Antibody mutations at the interface with an EsaC protein analog

The target was the EsaC protein analog (Listeria type 3) from Bacillota.

Target sequence: MSKLLPIGSVVQLKNGQVKIMIINRYPLYDNKGEIGYLDYSGCVYPFGMTDNQACFFNNEDIEKVWFEGYIDESEEEMQVTIEDELSQIPYPKYSLADL

Starting antibody Fv, with heavy (HC) and light (LC) chains each numbered sequentially: VH: QVQLPESGPRLVKPSETLSLTCSVSGESITAGPNYWTWIRQHPGKGLEWIGNIINFASADYSPSLKTRLTISIDTSKNQFYLRLNSATAADTAVYYCARSTLTFYGGSIDHFIMGVWGQGTTVTVSS VL: DIVMTQSPLSLPVTPGEPASISCRSSQSLRGGLGVIFLDWYLQKPGQSPQLLIYLASNRFSGVPDRFSGSGSGTYFTLKISRVEAEDVGVYYCMQILQLPYTFGQGTKVEIK

A model of the two together, with the target as the first chain:
Amino acid sequence: MSKLLPIGSVVQLKNGQVKIMIINRYPLYDNKGEIGYLDYSGCVYPFGMTDNQACFFNNEDIEKVWFEGYIDESEEEMQVTIEDELSQIPYPKYSLADL
Amino acid sequence: QVQLPESGPRLVKPSETLSLTCSVSGESITAGPNYWTWIRQHPGKGLEWIGNIINFASADYSPSLKTRLTISIDTSKNQFYLRLNSATAADTAVYYCARSTLTFYGGSIDHFIMGVWGQGTTVTVSS
Amino acid sequence: DIVMTQSPLSLPVTPGEPASISCRSSQSLRGGLGVIFLDWYLQKPGQSPQLLIYLASNRFSGVPDRFSGSGSGTYFTLKISRVEAEDVGVYYCMQILQLPYTFGQGTKVEIK
């Protein structure tokens, strides 16, 4: 059971050219009509969300964490909530190879 | 519609600096994560990638030109530039600028494609 | 540097016939997750290059469906199912796996 990075974390993905800032945890991805989830989605740092382009990935796809995002009590509570809801997700977990 | 007109002197003397400007019209050069790219084509020859730059990062250069080449952006003028020092006759070519636009293939793999090109400008290096 | 070798270098065609252009790389263009980092361009006479195919098999916006690309790690093919007169020009493959990015030497397609 991997601890999720907080939103606002900036990472380098394996084989990526750009830095990605995490904006969602456990996002849904529609893979040609088959819905699943991944650990994260993010946008390109420092441009932000442009043209609704988001990048989807898992913890194992991260090569380096450039910056860990802000953590306070609300983030700690969110981590608990996310873990409780994970067991109830009615979708499969995707890897990048599935996409 | 995005357009990328190139401009600069058409004749450059050997040992002088070849300087070109690509003006970006139809969008802000800072609007998204694009690589701004220079390509050249020698007379009767194929295409050669010479370098690119993305906003807020350093440029990438072809190793064969790296010691003489500078690519830069001026966001206030919405332009990017090519500067090639110590020009020789071997630098005679048509120079193109291009926009390499980001896509996420399969939702995750960043890939830049050169979907928009300038019309090209011919530079001759001759005494 | 990755060397890209095209074949044939000159391809005379008759309109309505199929055409096929090959490109070979000196090393695999298969990156992470099996993605193939190869693009195809067309330079029509007197014009700037235009993108046709990206990542080996994906048609760029506005490119007719008579163009298709395929390939493996080191061998790639661009096919035109029925050549039209406006398809004349020089076709280039380009690897975008690693710097410096490199083009093939070009295949000139012209009407017989």

All structures and binding changes described here were predicted by computation, not observed in experiments.

The first variant changed HC P to F at position 33 and HC S to L at position 108. The proline had rested against target V44 and F47, and the serine against target L96. Predicted binding was reduced. The complex could not be modelled with confidence, so crowding by the larger side chains was only a possible explanation.

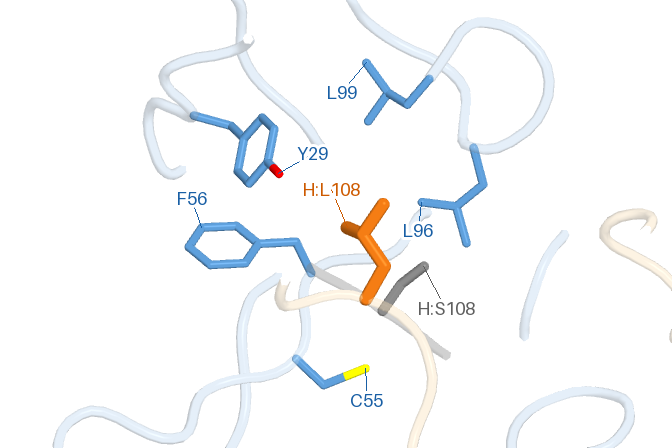
HC S108L near target Y29, F56, L96 and L99, with the old side chain gray, the new one orange and the target's residues blue. Only one of the repeated predictions is pictured each time, with dashes for its possible hydrogen bonds; a bond that most other predictions lack is treated as absent in the text.

The starting design next received HC T to S at position 30, which grazed target F47, and HC S to A at position 108, beside target L96. Predicted binding was essentially unchanged. Both small replacements kept those contacts, suggesting that the hydroxyl at HC 108 was dispensable. A new backbone hydrogen bond from HC L102 to target Q53 brought no evident gain.

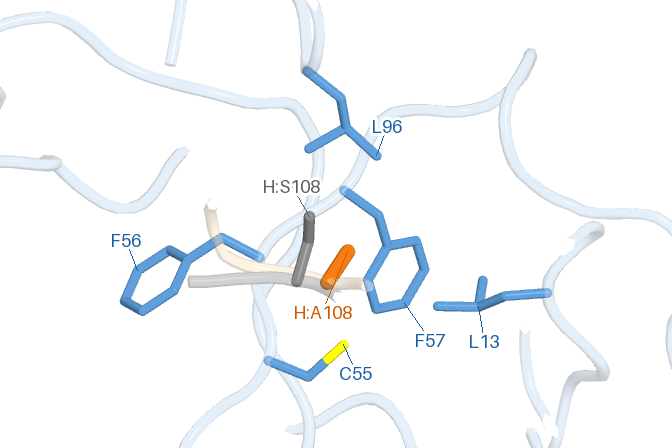
HC S108A with target C55, F56, F57 and L96.

Three HC mutations came together: T to K at position 101, G to K at position 106 and D to Q at position 110. The threonine had no stable contact, and the glycine skimmed target Y29 and L99. The aspartate lay against target G16, Q17 and V18, hydrogen bonding to the Q17 backbone. Predicted binding was greatly improved, and this variant became the current lead. HC K101 formed a salt bridge with target D51, HC K106 packed against target L99, and HC Q110 bonded to the backbone of both target Q17 and V18. The backbones of HC L102 and F104 also bonded to target Q53. Charge pairing and added hydrogen bonds probably helped, although no single mutation could be credited.

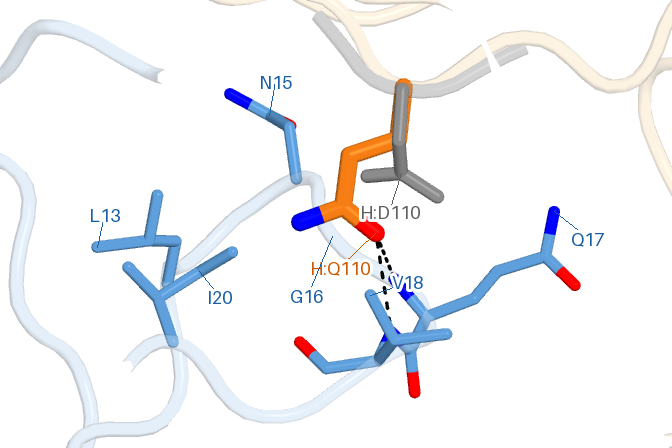
HC D110Q with target G16, Q17 and V18.

HC T to I at position 103 was paired with LC G to D at position 32. The old residues only brushed target Q53 and N15, respectively. Predicted binding improved, and both mutations were carried forward. The isoleucine remained peripheral, whereas LC D32 packed against target N15 and hydrogen bonded to it. Giving that amide a polar partner was a plausible source of the gain.

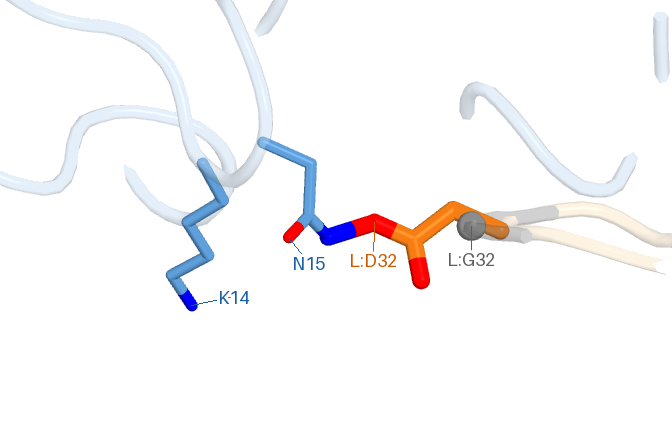
LC G32D with target K14 and N15.

The next variant carried HC G to L at position 107 and LC Y to F at position 101. The glycine had a backbone-to-backbone hydrogen bond with target F56, and the tyrosine lightly touched target Q17. The pair reduced predicted binding. HC L107 kept the bond and reached target Y29, L96 and L99, but HC K106 and S108 lost their packing, and LC F101 had no lasting contact. The leucine may simply have displaced its neighbours.

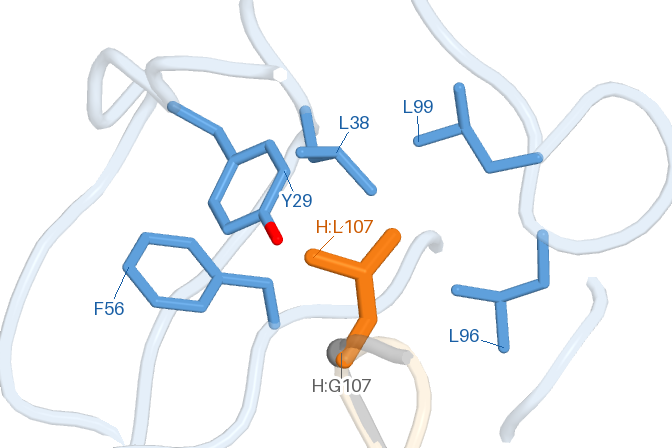
HC G107L with target Y29, F56, L96 and L99.

HC F to W at position 104, HC G to I at position 107 and LC D to E at position 32 were then combined. The phenylalanine had nestled among target I20, V44, Q53, A54 and C55, the glycine bonded to target F56, and the aspartate to target N15. Predicted binding was sharply reduced. HC W104 lost target Q53 and A54, and the HC L102 backbone bond to target Q53 disappeared. HC I107 gained hydrophobic contacts while HC K106 left target L99, and LC E32 extended to target K14. The extra bulk probably shifted CDR-H3, the third HC binding loop, out of position.

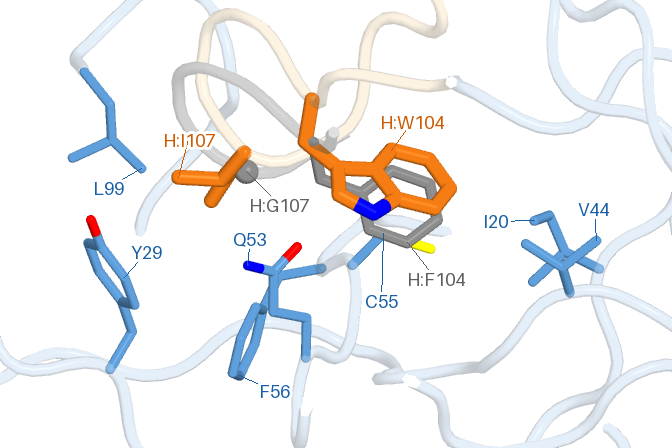
HC G107I and F104W with target I20, Y29, V44, Q53, C55 and F56.

Another variant introduced HC P to S at position 33, HC F to S at position 112 and LC D to N at position 32. These residues had contacted target V44 and F47, target Q17, and target N15, respectively. Predicted binding was reduced. LC N32 preserved the hydrogen bond, but HC S33 lost target F47 and HC S112 made no steady contact. Replacing rings with small polar groups likely sacrificed useful packing.

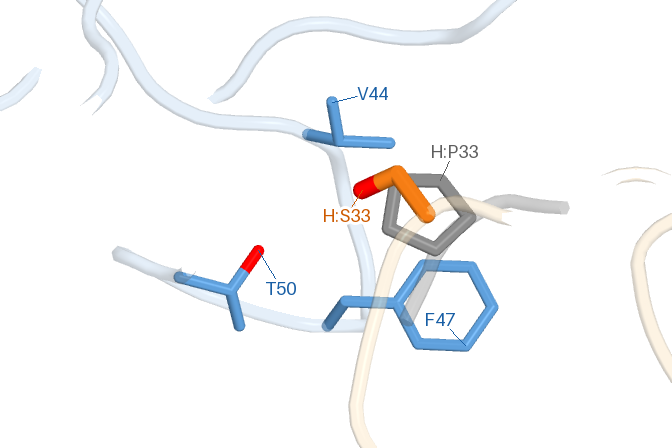
HC P33S with target V44, F47 and T50.

The HC then received G to L at position 32, K to N at position 101 and F to V at position 104. The glycine had grazed target F47 and T50, the lysine paired with target D51, and the phenylalanine covered the patch around target I20 and V44. The result was reduced predicted binding. HC L32 met target T50 and D51, but the salt bridge vanished and HC V104 reached only target Q53 and C55. Either loss could have outweighed the new packing.

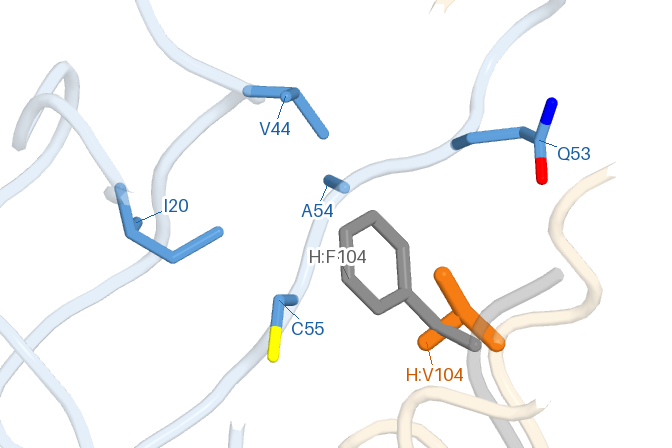
HC F104V with target I20, V44, Q53, A54 and C55.

HC A to L at position 31 accompanied HC Q to M at position 110. The alanine lay at the fringe of target F47 and T50, while the glutamine bonded to the backbone of target Q17 and V18. Predicted binding was reduced. The leucine added nothing, and the methionine packed against target G16 and V18 without hydrogen bonding. LC D32 also lost its bond to target N15. This stretch of target backbone appeared to favor a polar partner.

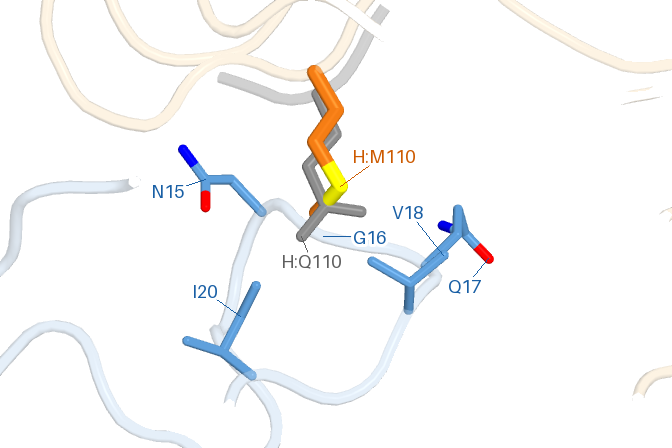
HC Q110M with target G16, Q17 and V18.

HC K to G at position 106 and HC Q to D at position 110 restored two starting residues, replacing side chains that met target L99 and target G16 to V18. Together they reduced predicted binding. The glycine hardly touched target L99, although the aspartate kept the backbone bonds. Lost packing or the more negative charge might have been responsible. The earlier gain therefore seemed not to rest on HC K101 alone.

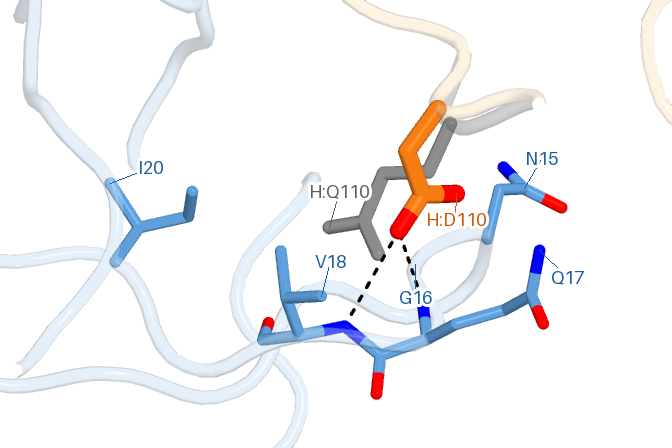
HC Q110D with target G16, Q17 and V18.

Adjacent HC residues were changed next, K to I at position 106 and G to S at position 107. They had contacted target L99 and the target F56 backbone, respectively. Predicted binding was reduced. Both contacts survived, and the serine added packing on target Y29 and F56 and another hydrogen bond, so the contacts did not explain the result. The loop may have needed glycine's conformational freedom or lysine's charge.

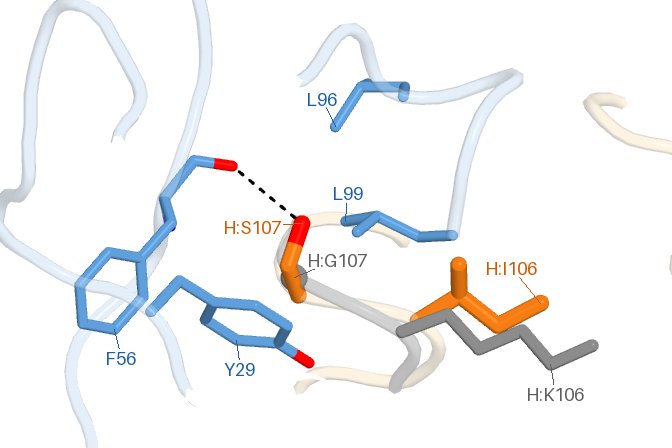
HC G107S and K106I with target Y29, F56, L96 and L99.

HC S to A at position 108, against target L96, was combined with HC I to K at position 113, which had no persistent target contact. Predicted binding improved, making this the current lead. The alanine still touched target L96, the lysine made no stable contact, and HC P33 gained target T50. Since the alanine had appeared in an unchanged variant earlier, the lysine may have helped indirectly, perhaps through attraction to this acidic target.

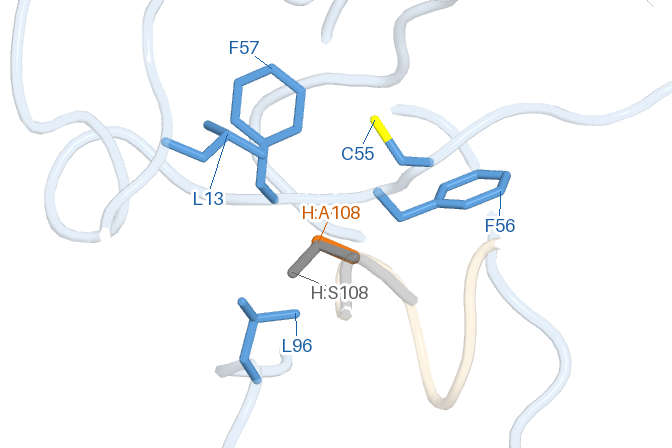
HC S108A with target C55, F56, F57 and L96.

The following variant contained HC A to S at position 31, LC R to V at position 30 and LC L to Y at position 99. Only the alanine had touched the target, lightly, at F47 and T50. Predicted binding stayed about the same, and the lead was retained. LC Y99 hydrogen bonded to target Q17 and LC L33 gained target A97, but HC G107 lost a backbone bond it had been making to target Y29. These changes may have cancelled out.

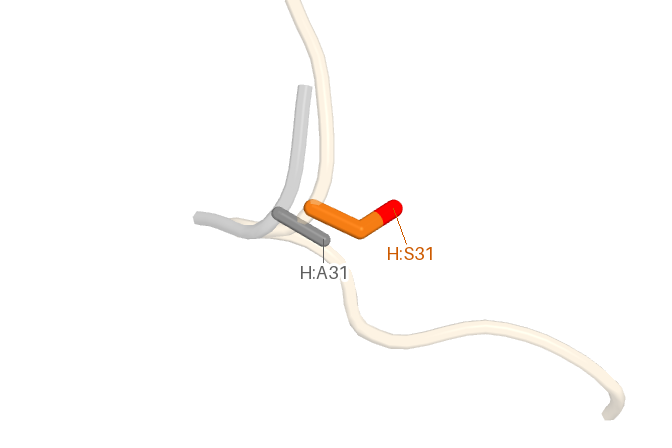
HC A31S, with no target residue near enough to be drawn.

HC Y to R at position 35 and HC N to L at position 55 replaced residues in glancing contact with target Q17 and F47, respectively. Predicted binding was improved, and both entered the current lead. HC R35 hydrogen bonded to target Q17, HC L55 packed against target F47, and HC I54 settled against target Q17. A long hydrogen bond donor suits an amide, and leucine suits an aromatic ring, so either mutation could have contributed.

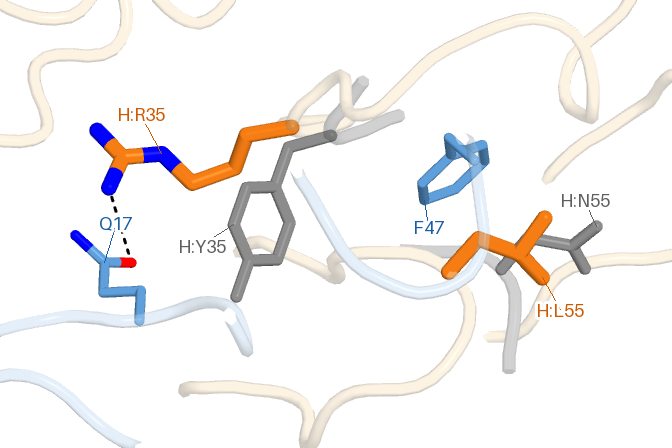
HC Y35R and N55L with target Q17 and F47.

HC R to I at position 35 was tested with HC L to P at position 102. The arginine had bonded to target Q17, and the leucine backbone to target Q53. Predicted binding was greatly reduced. The proline kept the backbone bond, but the isoleucine lost target Q17, and HC I54, K106 and Q110 all lost packing. The missing donor, a loop stiffened by proline, or both could account for this.

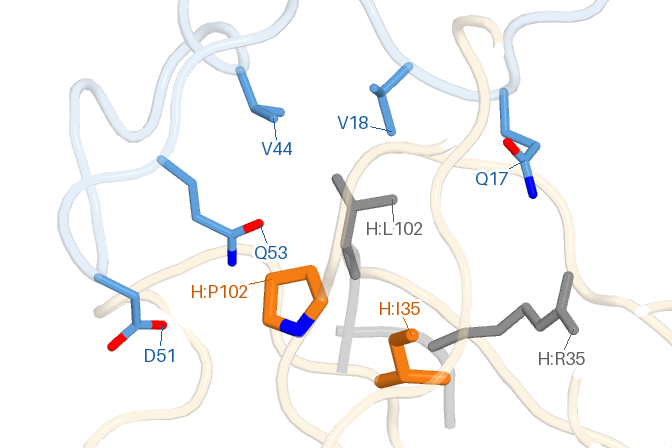
HC L102P and R35I with target Q17, V18, D51 and Q53.

A further variant made HC P to M at position 33 and HC K to Y at position 106. The proline had touched target V44, F47 and T50, while the lysine lay on target L99, near the similarly charged target K32. A large reduction in predicted binding followed, even with that possible repulsion removed. HC M33 exchanged target T50 for V18, and HC Y106 kept target L99. HC I54 lost target Q17 and HC G107 its bond to target Y29, suggesting that the loops had shifted.

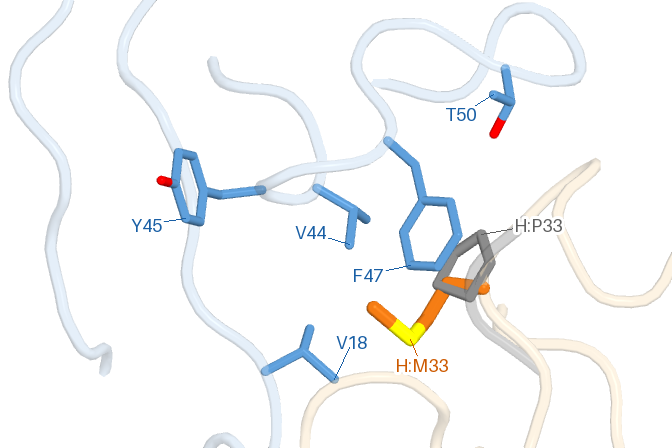
HC P33M with target V18, V44, F47 and T50.

Two HC rings were replaced, F to L at position 56 and F to Q at position 104. The first had packed against target P46 and F47, and the second against target I20, V44 and Q53 to C55. Predicted binding was reduced. HC L56 lost target F47, while HC Q104 kept its backbone bond to target Q53 but lost target I20, V44 and A54. Both sites probably benefited from phenylalanine's broad nonpolar face.

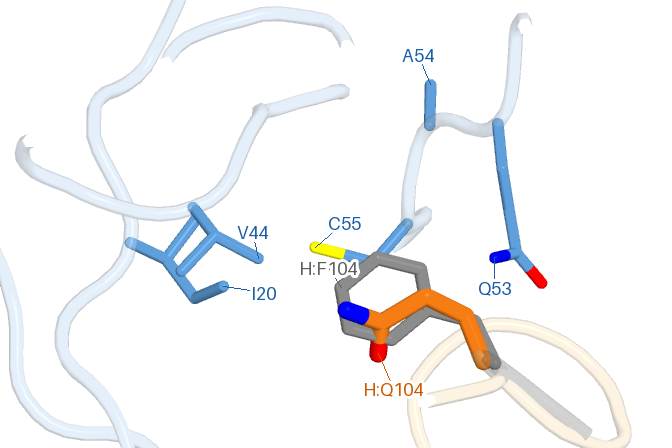
HC F104Q with target I20, V44, Q53, A54 and C55.

The HC mutations I to V at position 103, K to G at position 106 and Q to D at position 110 were applied together. The old residues had grazed target Q53, packed on target L99 and bonded to the target Q17 and V18 backbone, respectively. Predicted binding was strongly reduced. The valine remained peripheral, the glycine made only faint contacts, and the aspartate lost target G16 and V18. This agreed with the earlier reversal at HC 106 and 110, though the larger loss could reflect either the valine or the altered lead.

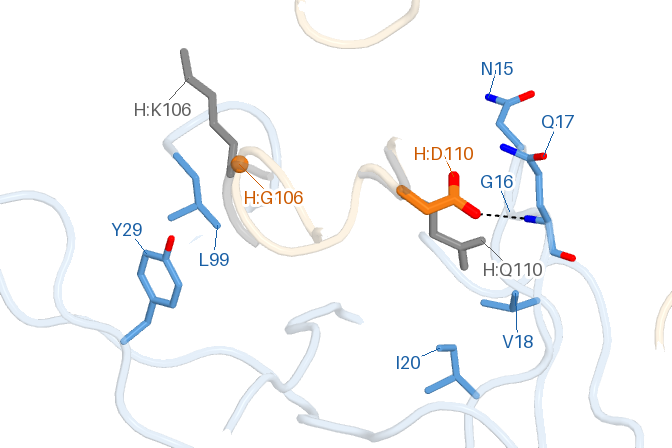
HC Q110D and K106G with target G16, Q17, V18, Y29 and L99.

The best design overall had a confidently modelled interface and greatly improved predicted binding relative to the start. It carried HC Y35R, N55L, T101K, T103I, G106K, S108A, D110Q and I113K, together with LC G32D.

Final sequence: VH: QVQLPESGPRLVKPSETLSLTCSVSGESITAGPNRWTWIRQHPGKGLEWIGNIILFASADYSPSLKTRLTISIDTSKNQFYLRLNSATAADTAVYYCARSKLIFYKGAIQHFKMGVWGQGTTVTVSS VL: DIVMTQSPLSLPVTPGEPASISCRSSQSLRGDLGVIFLDWYLQKPGQSPQLLIYLASNRFSGVPDRFSGSGSGTYFTLKISRVEAEDVGVYYCMQILQLPYTFGQGTKVEIK

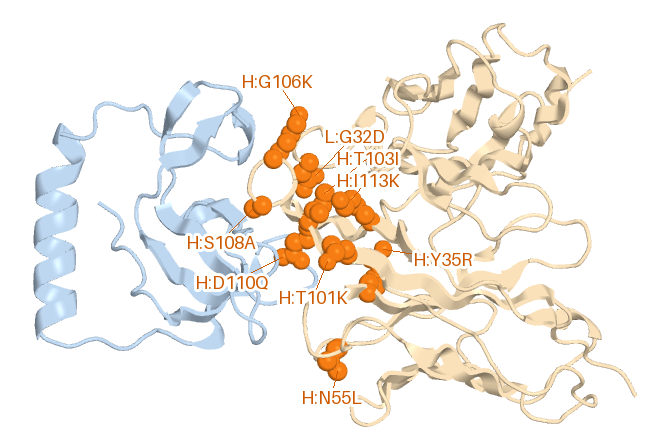
The final complex, with the target pale blue, the binder pale orange and side chains that differ from the start as orange spheres.

For this target, the predictions favored nonpolar cover of two neighbouring patches: phenylalanine at HC 104 over target I20, V44 and C55, and HC P33, L55 and F56 around target F47. They favored polar partners elsewhere, with lysine at HC 101 for target D51, arginine at HC 35 for target Q17, and glutamine at HC 110 for the target Q17 and V18 backbone. Near target F56, L96 and L99, the preferred arrangement was lysine at HC 106, glycine at HC 107 and a small residue at HC 108.

The predictions argued against replacing HC P33 or F104, adding a side chain at HC 107, or removing the polar partners, even when new contacts appeared. Because every variant combined mutations, these preferences remained inferences about individual positions.